The target is the phosphotransferase system (PTS) lichenan-specific enzyme IIB component from bacteria: MKILLVCAGGMSTSLVMKKIRAAFGEDEADWSVNADSVENLEQIIDDYDVVLLGPQIGYKKNQLLEMAKEKNKPLDVINSMDYGMGNGINILKQIKKMINK

The starting antibody Fv, with its heavy (HC) and light (LC) chains each numbered sequentially, is: VH: QVHLVQSGAEVKKPGASVKVSCKASGYILLFYGFHWVRQAPGQRLEWMGWIQNFDGFTRYSQKFQDRVTITRDTSASTAYMELSSLRSEDTAVYYCALTQFTGYQIIEVIWGQGTMVTVSS VL: DIVMTQSPDSLAVSLGERATINCKSSQNKKGSKLGSKDLAWYQQKPGQPPKLLFYWISTRASGVPDRFSGSGSGTDFTLTISSLQAEDVAVYYCHQDLFLTHTFGGGTKVEIK

The predicted pose of the binder on its target:
């Protein structure tokens, strides 16, 4: 699984990515987490299996969801509390729900 | 409810700088952003830039990026806009606006009262 | 860069009649649909800050009267006031957020005929 985090331009999510990676077990040994800006999303979305929006740009979900559905890519906003607390375990659970695992 | 209060009117000479503040109060969520928008007399609204509270990320209008700096004080829920190298064309009302949201839905868009900045010799 | 073009620049309408304000986006023509749904309308009365009327083309902000409606798709958007009231005299702006860069239209002044 290749996971994409989409944030507002500045890579403020490095702690959250670390926390998600730290939650990986044996079942996620070949999984990856990358981040990019919203302006690149349409160009790069095909390289990923699941897309998560940072809460800072969560209001963009309706704009982006139609495009993601056309490309058969799950897209949702990270739970605001889990993002703010850096709760990588809960964010990984959210990701697994989005991909039906 | 959220309220925005901006600093008072200012008179500046060409070449100076101005720094306008915008303090938010009321029920403020974890994720919100401040926008700065100006309006010269009788003219359209011009978006100047935006700052995200959580991580301090900024985006500026191409027109203003060389002269504008937007900052915030996280402990005071306050944003600042500083415009340097002032010209007479910078005479305008400067507004701040706050957006806050949960997940994927905008909850509030609130505007400050505006700050008149007059640039004259 | 997105350019938001409003028409007309000025509109005089009799009380109780329909007012129609148009907004056209120059958005990217490479088939991208990003930004088209993030269109808002603002009302600004003299001496006041702007007030949000609609976001996401047609989603009504709190407290906006039923006589206002927002519509459109693609690059063409419309704000309609079905029966103009005296308190509707204002300048109306469309606005778009594309990739966290914001653009306002030039405004449409609505007056009583």

All structures and changes in binding described here are computational predictions, not laboratory measurements.

## Step 1: HC F101I / LC L34K

In the starting design, which is the first template, HC Phe101 rests on target Gln56 and Tyr59, and LC Leu34 on target Glu42, Leu64 and Met67. With isoleucine and lysine in their respective places, computed binding goes down sharply. No reliable pose emerges, so the cause is uncertain: losing the ring or placing a charge beside nonpolar side chains could each be costly.

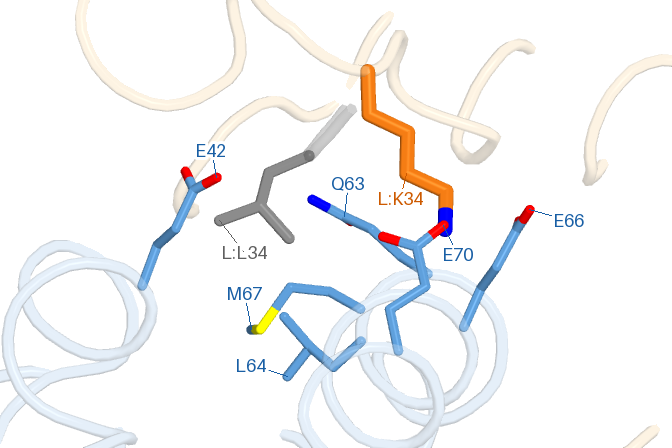
LC L34K is overlaid on the template's pose, with the old side chain gray, the new one orange, and target residues including Glu42, Leu64 and Met67 blue. Only one of the repeated predictions is pictured each time, with dashes for its possible hydrogen bonds; the text counts only contacts that most of the models share.

## Step 2: HC F57W / LC L34Y

Tryptophan replaces HC Phe57, which covers target Ala8 and Gly9, and tyrosine replaces LC Leu34 beside target Glu42, Leu64 and Met67. The variant scores about level with the template, which is retained. HC Trp57 keeps its partners and hydrogen-bonds to the backbone of target Ala8. LC Tyr34 exchanges target Leu64 for Glu66 and hydrogen-bonds to Glu70. Both sites seem to accommodate larger rings, with no net gain.

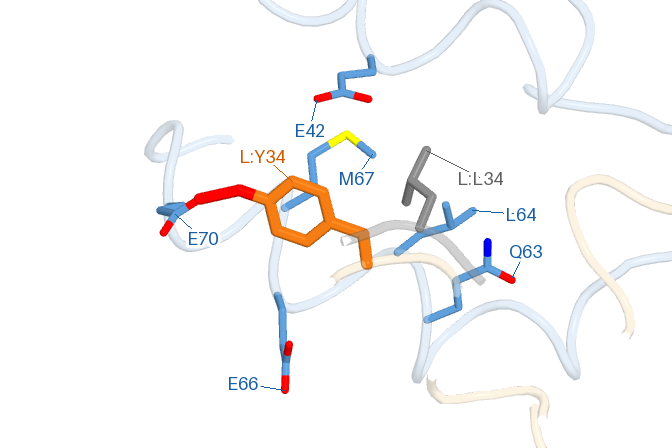
LC L34Y is shown with target Glu42, Leu64, Glu66, Met67 and Glu70.

## Step 3: LC D97W

LC Asp97 hydrogen-bonds to target Tyr59 and holds Lys60 through a salt bridge and a backbone hydrogen bond. Tryptophan here is expected to hurt severely. The complex cannot be modelled with confidence, plausibly because a bulky, neutral ring crowds the site and cannot pair with the lysine's charge.

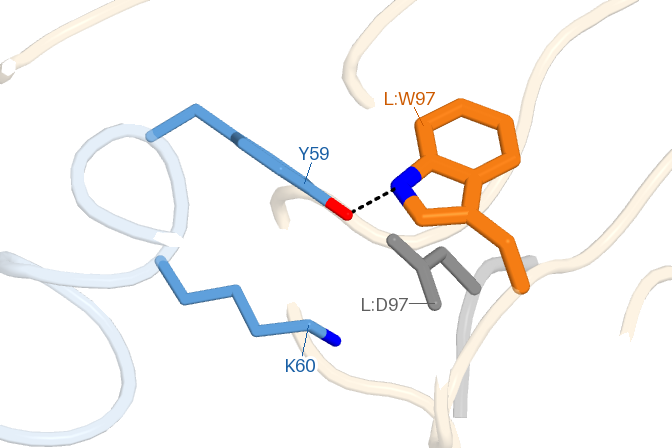
LC D97W appears beside target Tyr59 and Lys60.

## Step 4: LC F99L

Leucine replaces LC Phe99, whose ring lies against target Val38 and Glu39. The variant underperforms in silico. Its placement is uncertain, but since leucine is also hydrophobic, the breadth or flatness of the ring probably matters.

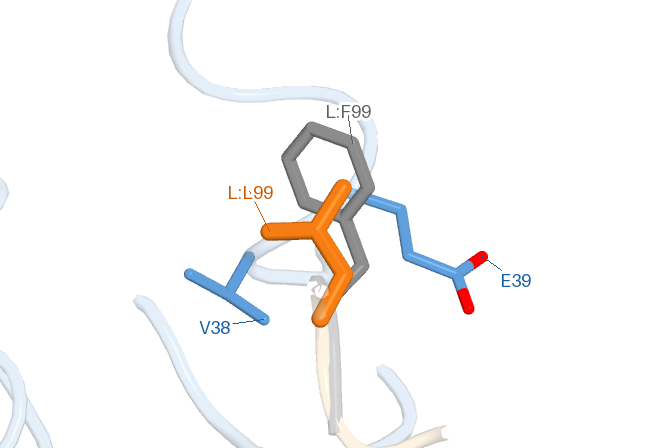
LC F99L is drawn with target Val38 and Glu39.

## Step 5: HC D55L / HC Y104N

HC Asp55 touches and hydrogen-bonds to target Ser12, while HC Tyr104 leans on target Lys61 and Val77. Changing them to leucine and asparagine gives a design that scores far below the template and has no dependable pose. Leucine cannot supply the hydrogen bond to serine, although that loss cannot be separated from the removal of the tyrosine ring.

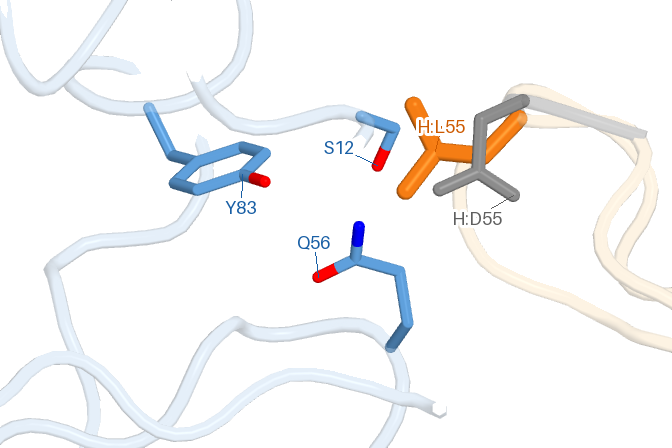
HC D55L is superimposed on the template's pose near target Ser12, Gln56 and Tyr83.

## Step 6: HC G33Y

Tyrosine takes the place of HC Gly33, which has no persistent contact with the target. Computed binding goes up substantially, and the variant becomes the template. HC Tyr33 lies against target Gln56 and hydrogen-bonds to its backbone. HC Tyr104 also shifts, leaving target Lys61 to touch Pro55 and hydrogen-bond to Ser80. The gain belongs to this single substitution, most likely because the ring fills space left empty by glycine while the residue also satisfies a backbone polar group.

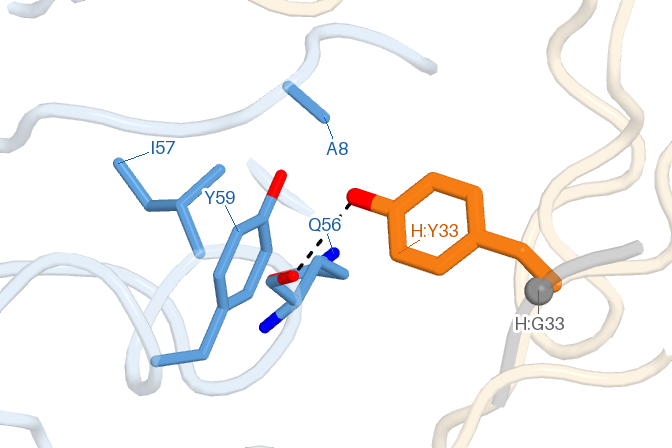
HC G33Y is shown among target Ala8, Gln56, Ile57 and Tyr59.

## Step 7: HC T99F / HC F101H

HC Thr99, which lacks a stable target partner, becomes phenylalanine, and HC Phe101, now resting on target Tyr59, becomes histidine. The modelled interface improves, and both substitutions enter the template. HC Phe99 and HC Ile107 now meet target Tyr59, while HC His101 touches target Gly58 and Tyr59 and hydrogen-bonds to the backbone of Pro55. HC Tyr104 returns to target Lys61, giving up Pro55 and Ser80. Fuller enclosure of the target tyrosine, the new backbone bond, or both may account for the gain.

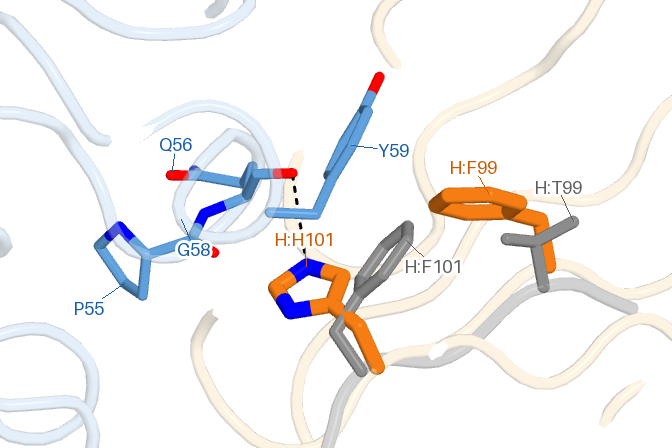
HC T99F / HC F101H is drawn with target Pro55, Gln56, Gly58 and Tyr59.

## Step 8: HC F57Y / LC F99L

Tyrosine replaces HC Phe57 over target Ala8, Gly9 and Gly10, and leucine replaces LC Phe99 against target Val38 and Glu39. The modelled interface deteriorates markedly. HC Tyr57 preserves the loop contacts, but LC Leu99 loses target Val38, and HC Ile107 parts from target Tyr59. Together with step 4, this makes the leucine the likelier cause.

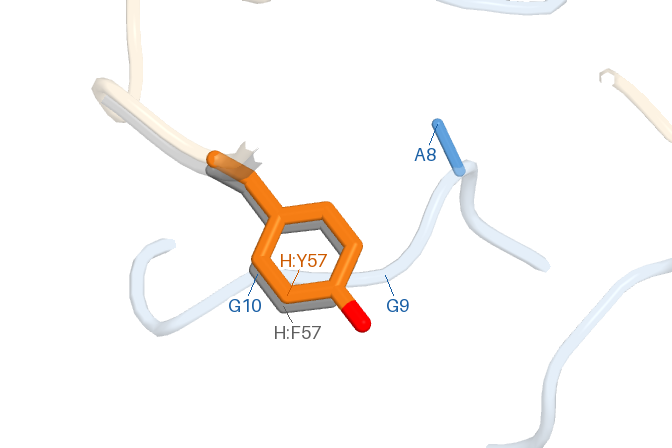
HC F57Y appears with target Ala8, Gly9 and Gly10.

## Step 9: HC F54M / HC Y104P

HC Phe54 contacts target Ser12, Tyr83 and Gly84, and HC Tyr104 contacts target Gly58, Lys61 and Val77. Methionine and proline at these positions leave computed binding essentially unchanged, and the template stands. HC Met54 finds no lasting partner, and HC Pro104 keeps only target Lys61. Either the lost contacts contribute little, or the substitutions offset each other.

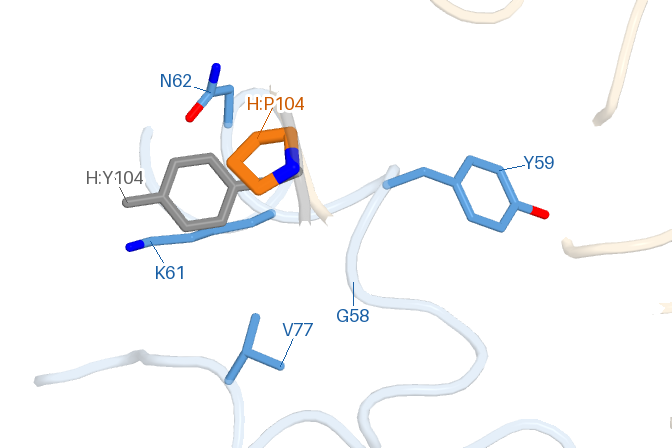
HC Y104P is shown near target Gly58, Lys61 and Val77.

## Step 10: HC D55T / LC G35L

Threonine replaces HC Asp55, the hydrogen-bond partner of target Ser12, and leucine replaces LC Gly35, which has a backbone hydrogen bond with target Gln63. The pair underperforms badly in silico, leaving the binding geometry unresolved. Threonine may be a poor stand-in for a carboxylate, or leucine may disturb a loop shape that relies on glycine.

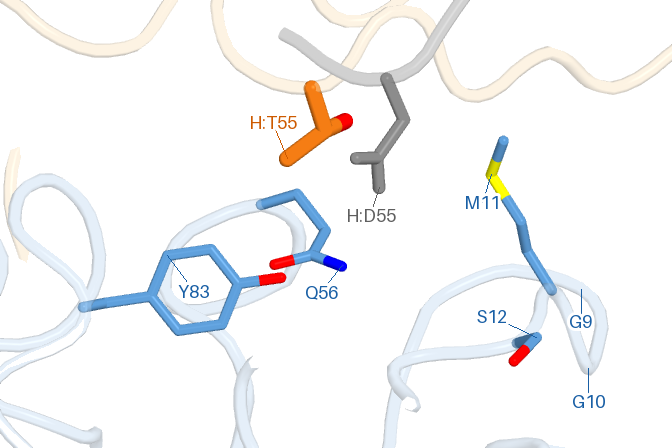
HC D55T is drawn near target Gly10, Met11 and Ser12.

## Step 11: HC D55N / LC G31S

HC Asp55, bonded to target Ser12, becomes asparagine, while LC Gly31, which only grazes target Glu42, becomes serine. Computed binding goes down steeply. HC Asn55 still touches target Ser12 but without the hydrogen bond, LC Ser31 makes no consistent contact, and LC Gly35 loses its bond to target Gln63. Since asparagine nearly matches aspartate in shape, the charge may matter, although a disturbed LC loop is also a plausible cause.

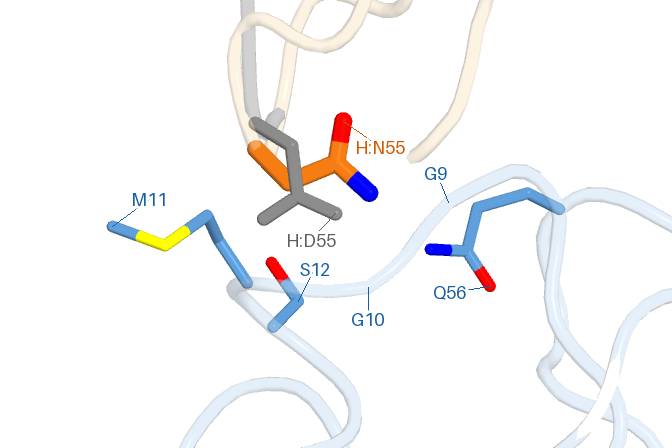
HC D55N is shown with target Gly10, Met11, Ser12 and Gln56.

## Step 12: HC I107R / LC L34M

Arginine replaces HC Ile107, a neighbour of target Tyr59, and methionine replaces LC Leu34 against target Glu42, Leu64 and Met67. This combination is expected to hurt greatly. LC Met34 keeps those partners and also reaches target Val38 and Leu41, whereas HC Arg107 disengages from the target. Trading nonpolar contact with the tyrosine for a charge seems the likelier liability, though neither substitution is tested alone.

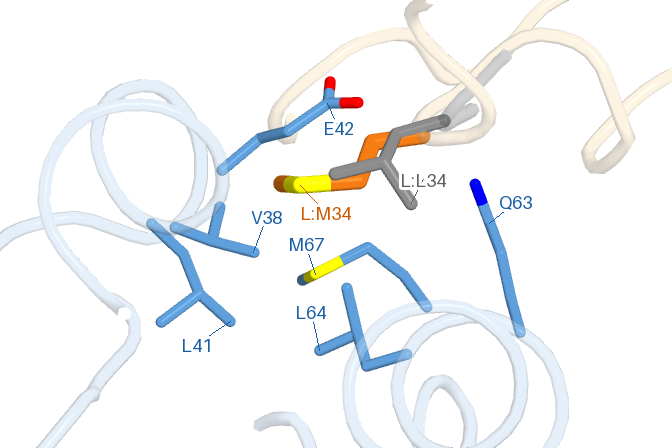
LC L34M appears among target Val38, Leu41, Glu42, Leu64 and Met67.

## Step 13: HC F99L / HC Y104S

HC Phe99 sits against target Tyr59, and HC Tyr104 against target Gly58, Lys61 and Val77. With leucine and serine there, the design scores below the template. HC Leu99 still reaches target Tyr59, HC Ser104 retains only target Lys61, and the bond between LC Gly35 and target Gln63 disappears. Because step 9 tolerates losing the ring at HC position 104, poorer packing by leucine is a reasonable suspect, although serine may also loosen the loop in a way proline does not.

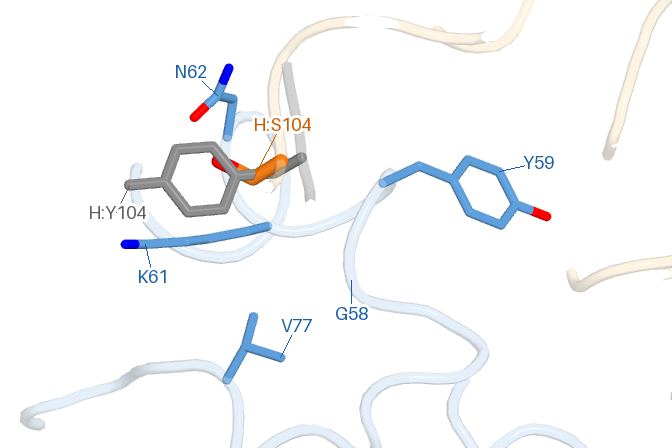
HC Y104S is drawn with target Gly58, Lys61 and Val77.

## Step 14: HC D55F / HC F57L

Phenylalanine replaces HC Asp55 at target Ser12, and leucine replaces HC Phe57 along target Ala8, Gly9 and Gly10. The modelled interface deteriorates severely, and no trustworthy pose remains. The result fits the other losses that accompany removal of this aspartate, though taking the flat ring off the glycine-rich loop may contribute.

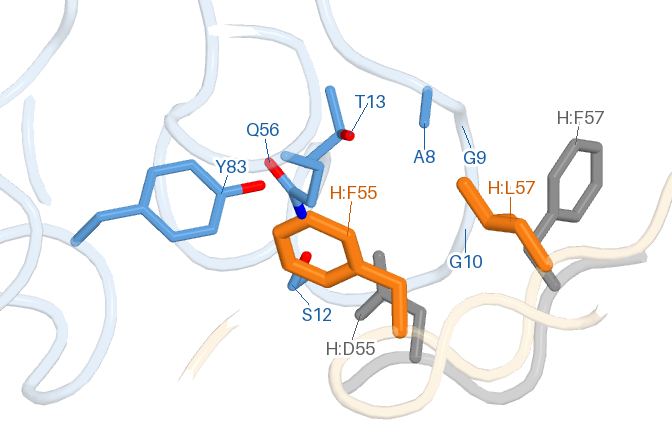
HC D55F / HC F57L is overlaid on the template's pose beside target Ala8, Gly9, Gly10 and Ser12.

## Step 15: LC D97N / LC L100M

LC Asp97, which hydrogen-bonds to target Tyr59 and pairs with Lys60, becomes asparagine. LC Leu100, seated among target Ala8, Val38, Ile57 and Lys60, becomes methionine. The variant scores far below the template. LC Asn97 keeps the hydrogen bond but not the salt bridge, and LC Met100 touches only target Ile57. In addition, LC Gly35 releases target Gln63 and LC Phe99 releases target Val38. As in step 3, a need for negative charge is plausible, but reduced packing could also explain the loss.

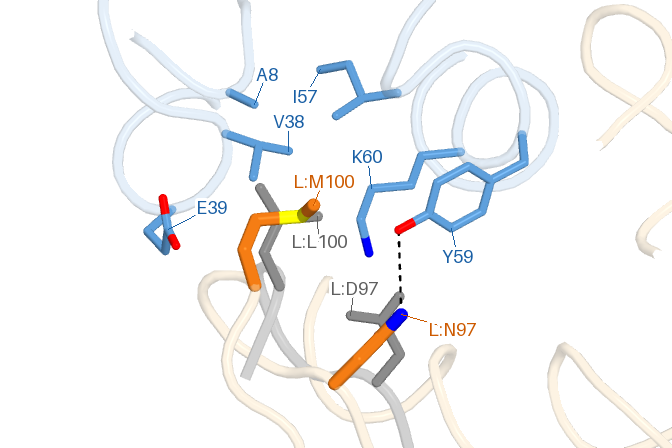
LC D97N / LC L100M is shown with target Ala8, Val38, Ile57, Tyr59 and Lys60.

## Step 16: HC F57Y

HC Phe57, lying over target Ala8, Gly9 and Gly10, now becomes tyrosine with no accompanying substitution. Computed binding holds roughly steady, and the template is kept. The contacts are the same, so the hydroxyl appears to matter little. This strengthens the inference that LC F99L drives the loss in step 8.

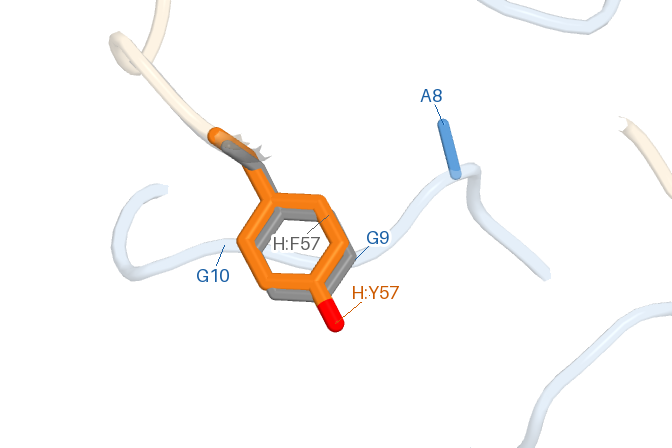
HC F57Y is drawn beside target Ala8, Gly9 and Gly10.

## Step 17: HC Q52I / HC Y104P

Isoleucine replaces HC Gln52, which touches target Gln56, and proline replaces HC Tyr104 against target Gly58, Lys61 and Val77. The variant outperforms the template in silico and succeeds it. HC Ile52 stays on target Gln56, HC Pro104 keeps only target Lys61, and HC Phe54 loses target Tyr83, so the contacts do not explain the gain. Isoleucine may be cheaper to bury than glutamine, and proline may stiffen its loop. The neutral result with proline in step 9 points toward isoleucine, but neither is isolated.

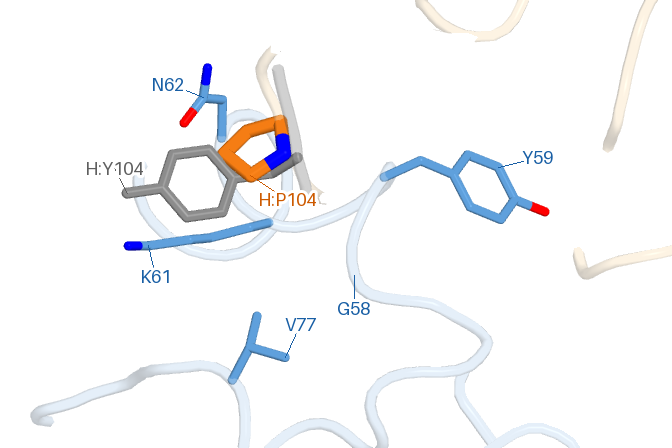
HC Y104P appears with target Gly58, Tyr59, Lys61 and Val77.

## The final design and the target's preferences

The best design is that of step 17, which carries HC G33Y/Q52I/T99F/F101H/Y104P and an unchanged LC. Its interface is confidently modelled, and its predicted binding is far above that of the starting design.

Its sequence is: VH: QVHLVQSGAEVKKPGASVKVSCKASGYILLFYYFHWVRQAPGQRLEWMGWIINFDGFTRYSQKFQDRVTITRDTSASTAYMELSSLRSEDTAVYYCALFQHTGPQIIEVIWGQGTMVTVSS VL: DIVMTQSPDSLAVSLGERATINCKSSQNKKGSKLGSKDLAWYQQKPGQPPKLLFYWISTRASGVPDRFSGSGSGTDFTLTISSLQAEDVAVYYCHQDLFLTHTFGGGTKVEIK

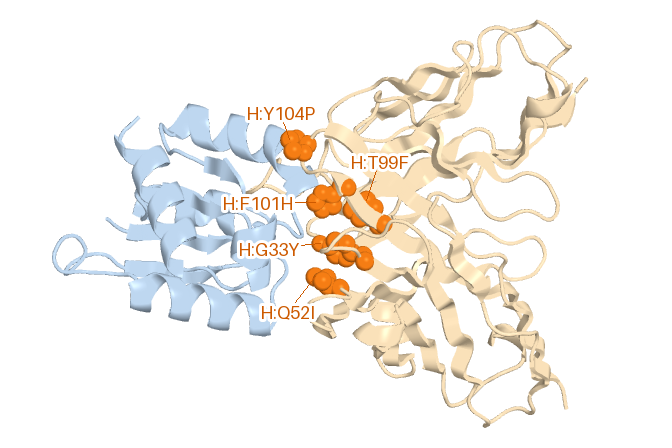
The final complex is shown with the target pale blue, the binder pale orange, and side chains that differ from the start as orange spheres.

The predictions favor a binder that surrounds the target segment from Pro55 to Lys60 and hydrogen-bonds to its backbone. The clearest case is HC Tyr33 against target Gln56, which HC Phe31 and HC Ile52 also contact. Around target Tyr59, the favored set is an aromatic HC Phe99, a hydrogen-bonding HC His101 and a nonpolar HC Ile107, although this evidence comes from paired substitutions.

On either side, the predictions favor aspartate at LC position 97 for target Lys60 and at HC position 55 for target Ser12. Every variant lacking either is computed to bind far worse, even with asparagine, though only LC D97W is tested alone. They also favor phenylalanine over leucine at LC position 99, against target Val38, and an aromatic ring at HC position 57, where phenylalanine, tyrosine and tryptophan all appear acceptable. HC positions 54 and 104 seem more permissive.

The changes to avoid are those expected to remove these charges or thin the packing on target Val38 and Tyr59. With less certainty, LC Leu100, LC Gly31 and LC Gly35 are best left in place, and LC position 34 kept as leucine or tyrosine.